Nanobody substitutions against a ChrR-like cupin

The target is a bacterial ChrR-like cupin domain-containing protein, possibly a single domain of it, and the binder is a nanobody.

Target sequence: MSLDRPPVPYHDLDLSEGWEQVPGGAPGVEQKMLSDVLDEEAKRGVRTRLIRFRPGTVAPDVFLHDYWEEVYLIEGTLIMGCDREGRGGSAHAAPGYACRPPGTPHGPFASPQGCLFFEIQYYA

Starting nanobody: EVQVVESGGGLVQPGGSLRLSCAASGFTYGFFFLRLGWYRQAPGNQHERVAIIFALGVTRYPDSVKGRFTISRDNAKNTGYLQMNSLKSEDTAVYYCAARYSTYDKTTYWGQGTQVTVSS

The predicted pose of the binder on its target:
């Protein structure tokens, strides 16, 4: 069975508008969906999106999922491994990269200055 | 809270067509960001997903309905559709619309169902 991912022709992105709140995410965690055929019921597919943390965002949840996740920090600063109030953890300035195998816990996060990263999630 | 309501079910002869509708409301982030699926359940069986449309418009179907069923959406009307053509007696079931966001929120919002009966 193919990945069933249709081509997306080259197009410009407008990073000044059109951000959507990530459903179920903390206030200030926003996304722009680039391509989405991630099918959790069928355990197939891939999703790509941009994620933005607005300045002052604290994302207090720890995430665990059964798909791979790669992130590339494009701009700004992301605090990883803080407490639920955004205290502590380690700060990372762009550029940065992580690849998380299935079942890798991640979070909480904070971004006092804001940040932007590319995210790809997929079943292998 | 997201709510979905199905309509358009009924009795149809084999070879006929029906169009089901799924009207959505109560969404915070806009209808476009919902993934929609159509499921069916015949007596004695588990739910079978017969169509899914991802937020950006990609569609998928199982072999049992591929080529006969088409899922679509009208974002201006906050409504999804299932066009069912070349209906067979085996398509008789209660059809459910389901909506969910495609991210960490794992809640699936189900309608109450609409009966489709294919019988001469």
């Amino acid at each position: 069975m193919s990945l069933d991912r249709p081509p997306v022709p080259y197009h410009d992105l407008d990073l000044s508008e059109g951000w959507e709140q990530v459903p179920g995410g903390a206030p200030g965690v926003e996304q722009k969906m680039l391509s989405d055929v991630l099918d959790e019921e069928a355990k197939r597919g891939v999703r790509t999106r941009l994620i933005r943390f607005r300045p002052g965002t604290v994302a207090p949840d720890v995430f665990l999922h059964d798909y791979w996740e790669e992130v590339y920090l494009i701009e700004g600063t992301l605090i990883m491994g803080c407490d639920r109030e955004g205290r502590g953890g380690s700060a990372h300035a762009a550029p940065g990269y992580a690849c998380r195998p299935p079942g890798t816990p991640h979070g909480p996060f904070a971004s006092p200055q804001g940040c932007l990263f590319f995210e790809i999630q997929y079943y292998a | 809270e997201v709510q979905v309501v199905e309509s358009g079910g009924g009795l149809v002869q084999p070879g006929g067509s029906l169009r089901l509708s799924c009207a959505a409301s109560g969404f915070t982030y806009g209808f476009f960001f919902l993934r929609l699926g159509w499921y069916r359940q015949a007596p004695g069986n588990q739910h079978e997903r017969v169509a899914i449309i991802f937020a950006l418009g990609v569609t998928r179907y199982p072999d049992s309905v591929k080529g006969r069923f088409t899922i679509s959406r009208d974002n201006a009307k906050n409504t999804g559709y299932l066009q069912m053509n070349s209906l067979k007696s085996e398509d008789t079931a209660v059809y459910y619309c389901a909506a969910r966001y495609s991210t960490y929120d794992k809640t699936t919002y189900w309608g109450q169902g609409t009966q489709v009966t294919v019988s001469s």

Numbering runs sequentially along each chain, without an antibody scheme. The site on the target includes a loop from E20 to G25, a strand carrying Q31, M33, S35 and D36, and a loop where hydrophobic V37 and L38 precede acidic D39, E40 and E41. The target's N-terminal segment, R47, R49 and F63 also contribute.

All structures here are computed models, and all binding outcomes are predictions drawn from them. Each step is compared with the reference, the best design so far.

Problem 1. Would R100K and T103G, both in CDR3, make the binder better?

Solution. Probably, yes, and both enter the reference. Glycine gives up threonine's hydrogen bond to target R49 and most of its packing against V22 and P23, while K100 just grazes target E40. Binder Y104, however, gains a backbone hydrogen bond with target P23 and contact with G24, and the backbone of binder S102 switches from target R47 to Q31. Glycine may let the loop settle differently, though neither substitution is tested alone.

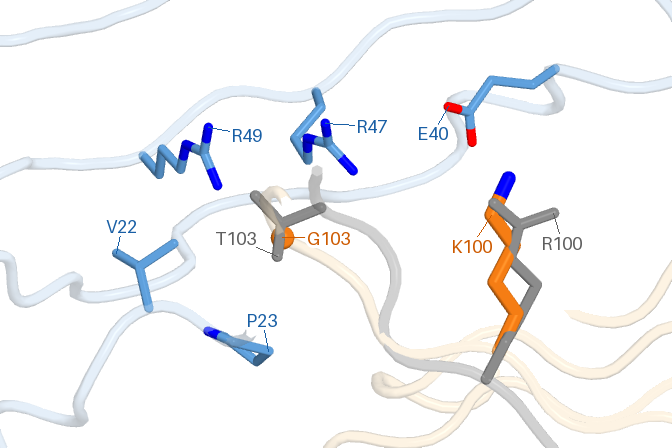
R100K and T103G near target V22, P23, E40, R47 and R49, with old side chains gray, new ones orange and target residues blue. Here and below, any dashes link polar atoms that lie close in one sampled model; the discussion ignores those that don't recur across predictions.

Problem 2. Is predicted binding lower or higher after A55T in CDR2?

Solution. Essentially the same, so the reference stays. Alanine has no steady contact, whereas threonine hydrogen-bonds to target D36. Meanwhile binder R35 loses its salt bridge to that same aspartate, so gain and loss may cancel.

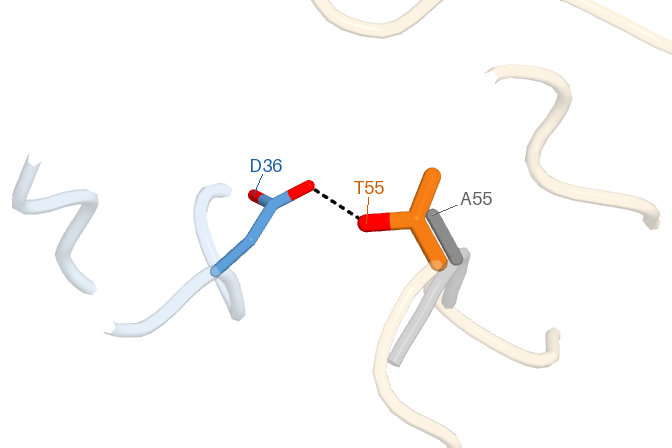
A55T beside target D36.

Problem 3. What is the expected effect of F54N in CDR2 with Y101F in CDR3?

Solution. Binding is expected to diminish greatly, and neither is kept. In the reference, F54 lies against target V37, L38 and D39, and Y101 against target P23. The variant cannot be placed reliably, so its contacts offer no explanation. Losing an aromatic ring is chemically more drastic than losing a hydroxyl, which makes F54N the likelier suspect.

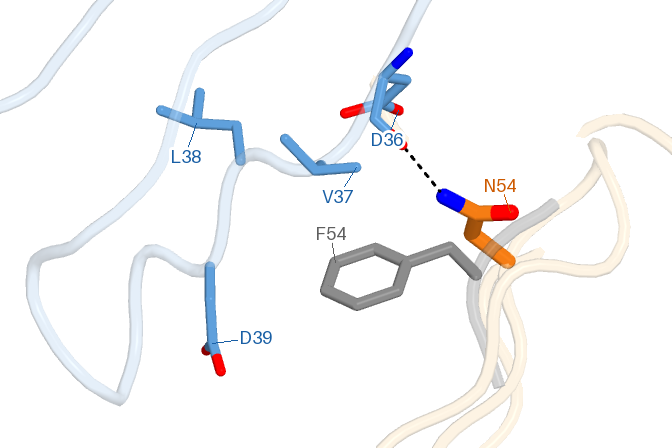
F54N with target D36, V37, L38 and D39.

Problem 4. Up, down or flat: where does binding go after F32S in CDR1?

Solution. Up, by prediction, and S32 is carried forward. Phenylalanine only brushes target E20, and serine has no steady partner, so the contacts do not explain the gain.

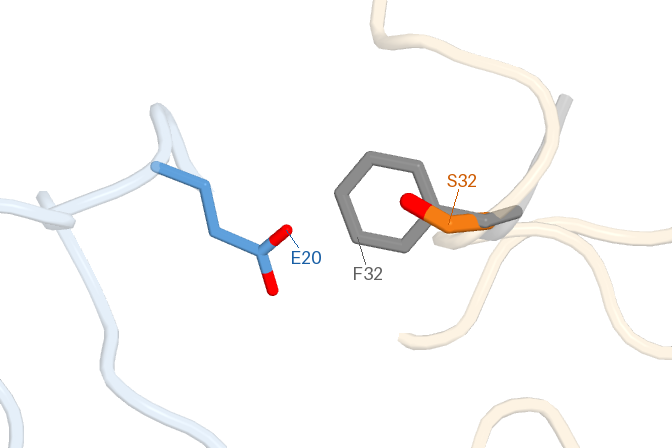
F32S near target E20.

Problem 5. Is F33S, next door in CDR1, harmful or helpful to the complex?

Solution. Helpful in the model, and it joins the reference. A ring resting against target E20 gives way to a hydroxyl that hydrogen-bonds to it. A small polar group plausibly suits this charged neighbor better than a large hydrophobic one.

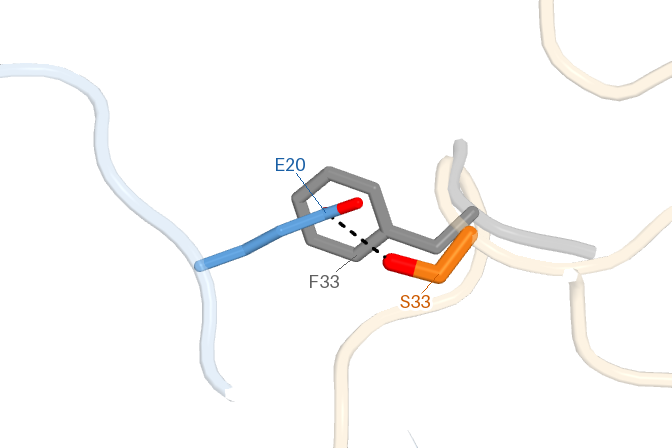
F33S beside target E20.

Problem 6. Does F54H in CDR2 with S102W in CDR3 improve binding, or is the pair a liability?

Solution. It is a large predicted liability and is dropped. F54 spans target D36 through D39, but histidine retains only V37. Tryptophan keeps the backbone bond to target Q31 and leans on Q31 and M33, yet loses serine's hydrogen bond to D36. Bonds from binder S33 to target E20 and binder R60 to target L3 also disappear. Reduced coverage at 54, added bulk at 102, or both could be responsible.

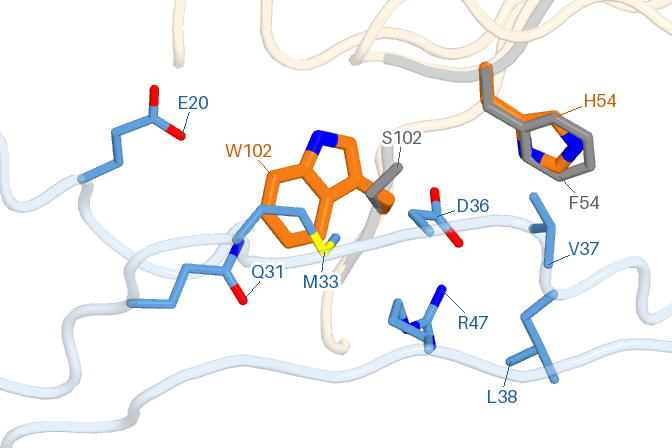
F54H and S102W among target Q31, M33, D36, V37 and L38.

Problem 7. Would V58L in CDR2 make the binder better?

Solution. Probably not; it is predicted to be worse, and valine stays. Both side chains touch target P6 and V37, so the contacts leave the loss unexplained. Perhaps the shorter, beta-branched valine fits the space better.

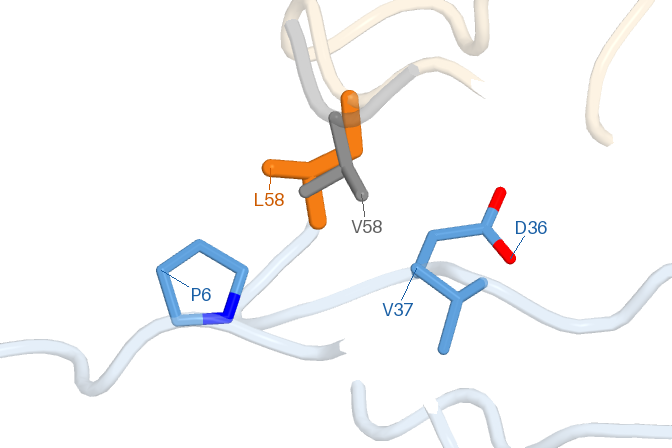
V58L with target P6, D36 and V37.

Problem 8. Is binding lower or higher after Y29N in CDR1 and F54R in CDR2?

Solution. Far lower, as computed, so the reference stands. Y29 normally rests on target Q21 and P23 and hydrogen-bonds to the G24 backbone, while F54 covers target D36 through D39. No dependable arrangement emerges for the variant. Removing both aromatic surfaces probably costs packing, but we cannot divide the blame.

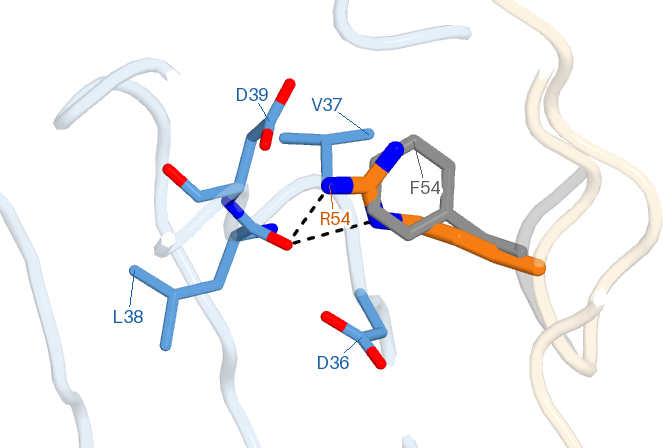
F54R with target D36 through D39.

Problem 9. In brief, what should we expect from R35N in CDR1?

Solution. Weaker predicted binding, so arginine stays. R35 forms salt bridges with target D36 and E40 and a hydrogen bond to the L38 backbone. Short, neutral asparagine makes no steady contact, and binder R49 also loses its salt bridge to target E41. Arginine's reach and charge appear to outweigh its closeness to the positive target R47.

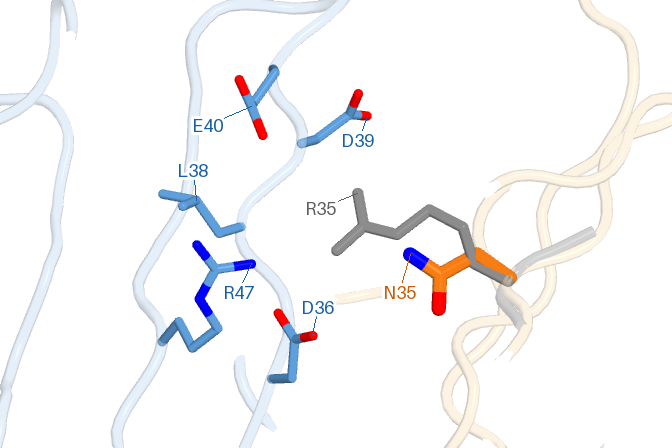
R35N among target D36, L38, D39, E40 and R47.

Problem 10. Up, down or flat after L56H in CDR2 and D105V in CDR3?

Solution. Modeled binding goes down, and neither is retained. Leucine lies across target M33 and S35, whereas histidine reaches only M33. Valine preserves aspartate's packing and backbone hydrogen bond with target P23. The visible loss is at 56, although removing the charge at 105 may also matter.

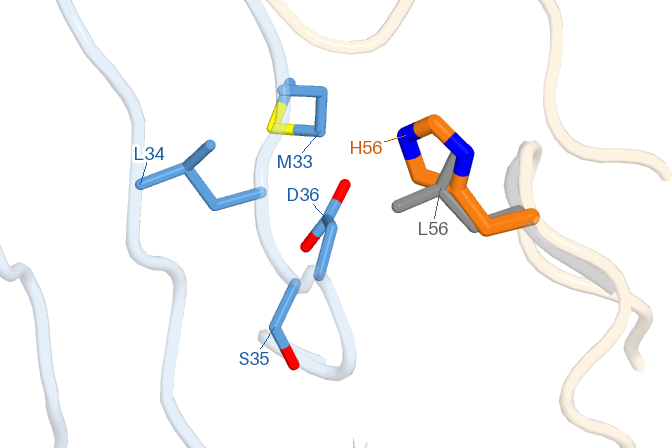
L56H beside target M33, L34, S35 and D36.

Problem 11. Are G30S in CDR1 and S102T in CDR3 together harmful or helpful?

Solution. Helpful, by prediction, and both enter the reference. S30 lightly touches target E20, where glycine had no steady contact. T102 keeps the backbone bond to target Q31 but loses the hydrogen bond to D36, and binder S33 loses its bond to target E20. These contacts do not account for the gain, but they suggest that both lost bonds are dispensable.

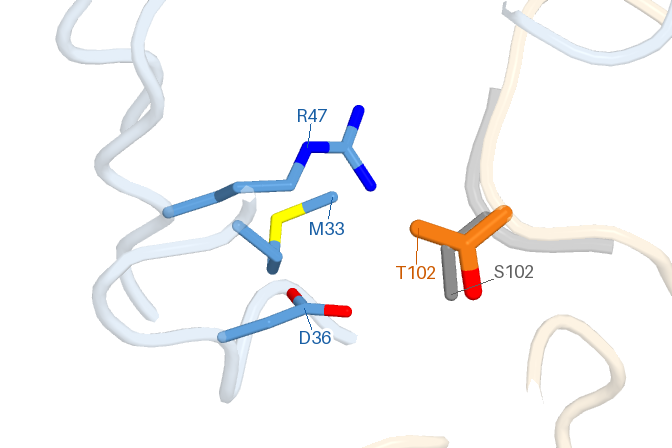
S102T near target M33, D36 and R47.

Problem 12. Do S30Y in CDR1 and D105K in CDR3 improve binding, or are they a liability?

Solution. The pair is a computed liability and is set aside. Tyrosine loses the light touch on target E20, although binder S33 bonds to it again. Lysine keeps the interactions with target P23 and adds contact with G24. The contacts give no clear cause; bulk at 30 or charge reversal at 105 might be the cost.

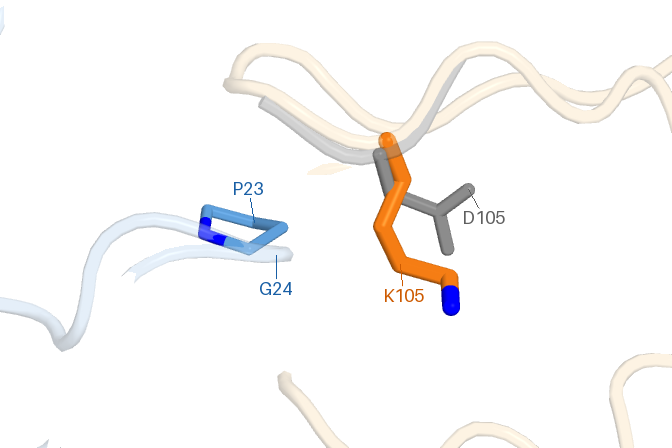
D105K beside target P23 and G24.

Problem 13. What is the expected effect of R35K in CDR1 with L56Y in CDR2?

Solution. Binding is expected to fall sharply, and the reference holds. Lysine loses arginine's links to target D36, E40 and L38 while remaining near the like charge of R47. Tyrosine, as histidine did, touches target M33 but not S35. Positive charge alone seems unable to reproduce arginine's bonding, though either substitution may contribute to the fall.

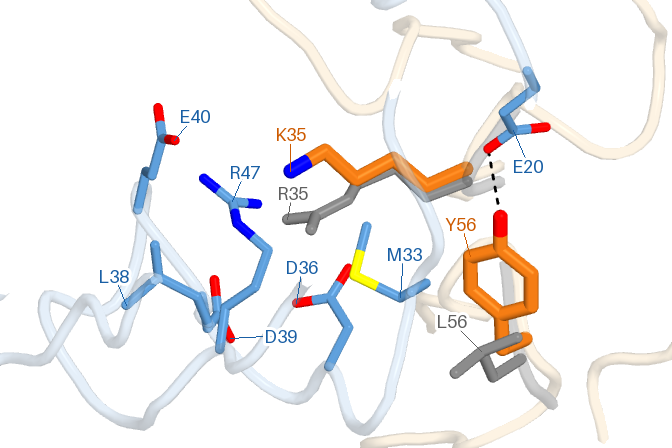
R35K and L56Y among target M33, D36, L38, E40 and R47.

Problem 14. Up, down or flat after K100Q and Y101V in CDR3?

Solution. Far down in the prediction, so both are discarded. Glutamine loses lysine's slight contact with target E40, while valine still meets target P23. Elsewhere, binder Y29 loses target Q21, binder F54 loses target D36, and binder T102 loses its bond to target Q31. Such scattered losses suggest that the pair disturbs how the nanobody sits.

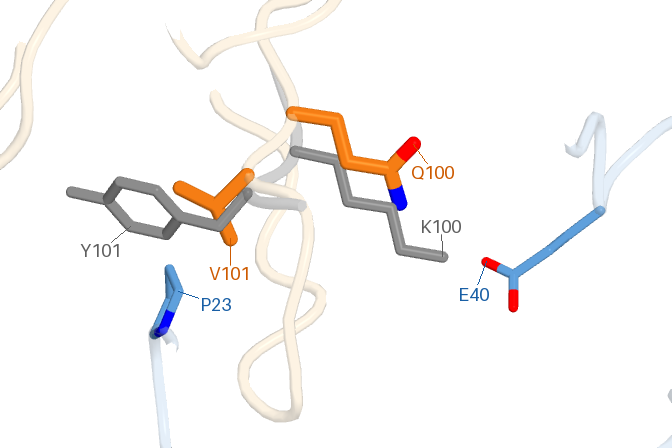
K100Q and Y101V with target P23 and E40.

Problem 15. Are S30N in CDR1 and F54N in CDR2 together harmful or helpful?

Solution. Harmful in the model, and neither is kept. N30 has no steady contact, and N54 trades broad packing for a hydrogen bond to the target D36 backbone. Binder R35 gains a salt bridge to target E41 and escapes R47, but loses D36 and L38. The new polar contacts apparently fail to repay those losses.

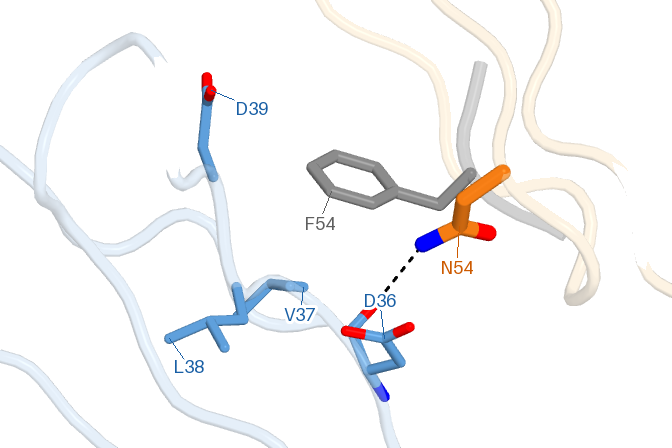
F54N beside target D36 through D39.

Problem 16. Do G103A and Y104N in CDR3 improve binding, or are they a liability?

Solution. They are a predicted liability, and the reference is unchanged. Alanine, like glycine, makes only glancing contacts. Asparagine keeps target V22 and G24 but loses tyrosine's contacts with G25 and F63 and its backbone bond with P23. Binder S33 regains target E20, but binder F54 loses target L38 and binder T102 loses target Q31. The missing ring, a less flexible loop, or both may explain the decline.

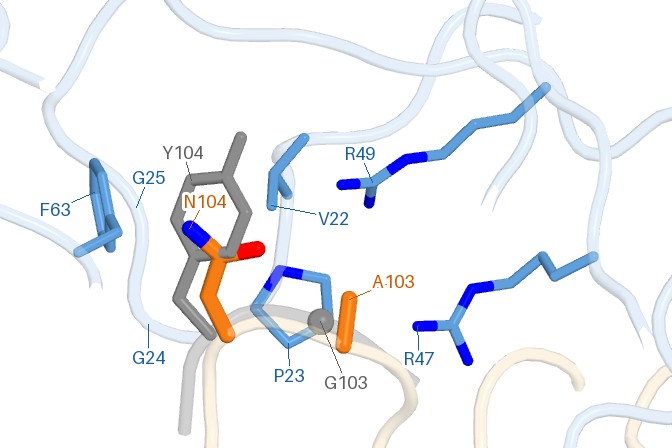
G103A and Y104N among target V22, P23, G24, G25 and F63.

The best design overall is the reference from step 11, carrying G30S, F32S, F33S, R100K, S102T and T103G. Its predicted binding is far better than that of the start, and its interface is modeled with confidence.

Final nanobody: EVQVVESGGGLVQPGGSLRLSCAASGFTYSFSSLRLGWYRQAPGNQHERVAIIFALGVTRYPDSVKGRFTISRDNAKNTGYLQMNSLKSEDTAVYYCAAKYTGYDKTTYWGQGTQVTVSS

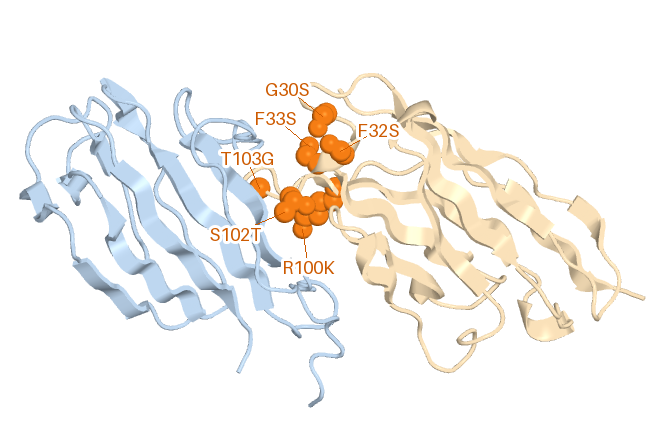
The whole final complex, with the target pale blue, the binder pale orange and side chains that differ from the start as orange spheres.

What, then, does this target want? Along target D36 to E41, the predictions favor phenylalanine at binder position 54 and arginine at 35, supported by framework Y39 and R49, which are never varied. Nearby they favor aliphatic side chains: L56 against target M33 and S35, and compact V58 against target P6 and V37. Binder R60, also unvaried, holds the backbone of target L3 and D4.

Around target P23, the favored designs present tyrosines at 29, 101 and 104, with backbone hydrogen bonds from Y104 and D105. They also carry lysine at 100, threonine at 102 and glycine at 103, although all this evidence comes from paired substitutions. Near target E20, serine is favored over phenylalanine at both 32 and 33.

The predictions argue against shortening binder R35 or enlarging V58, and against combinations that replace F54, L56 or the interface tyrosines. They also give little reason to trade broad existing contacts for a new hydrogen bond.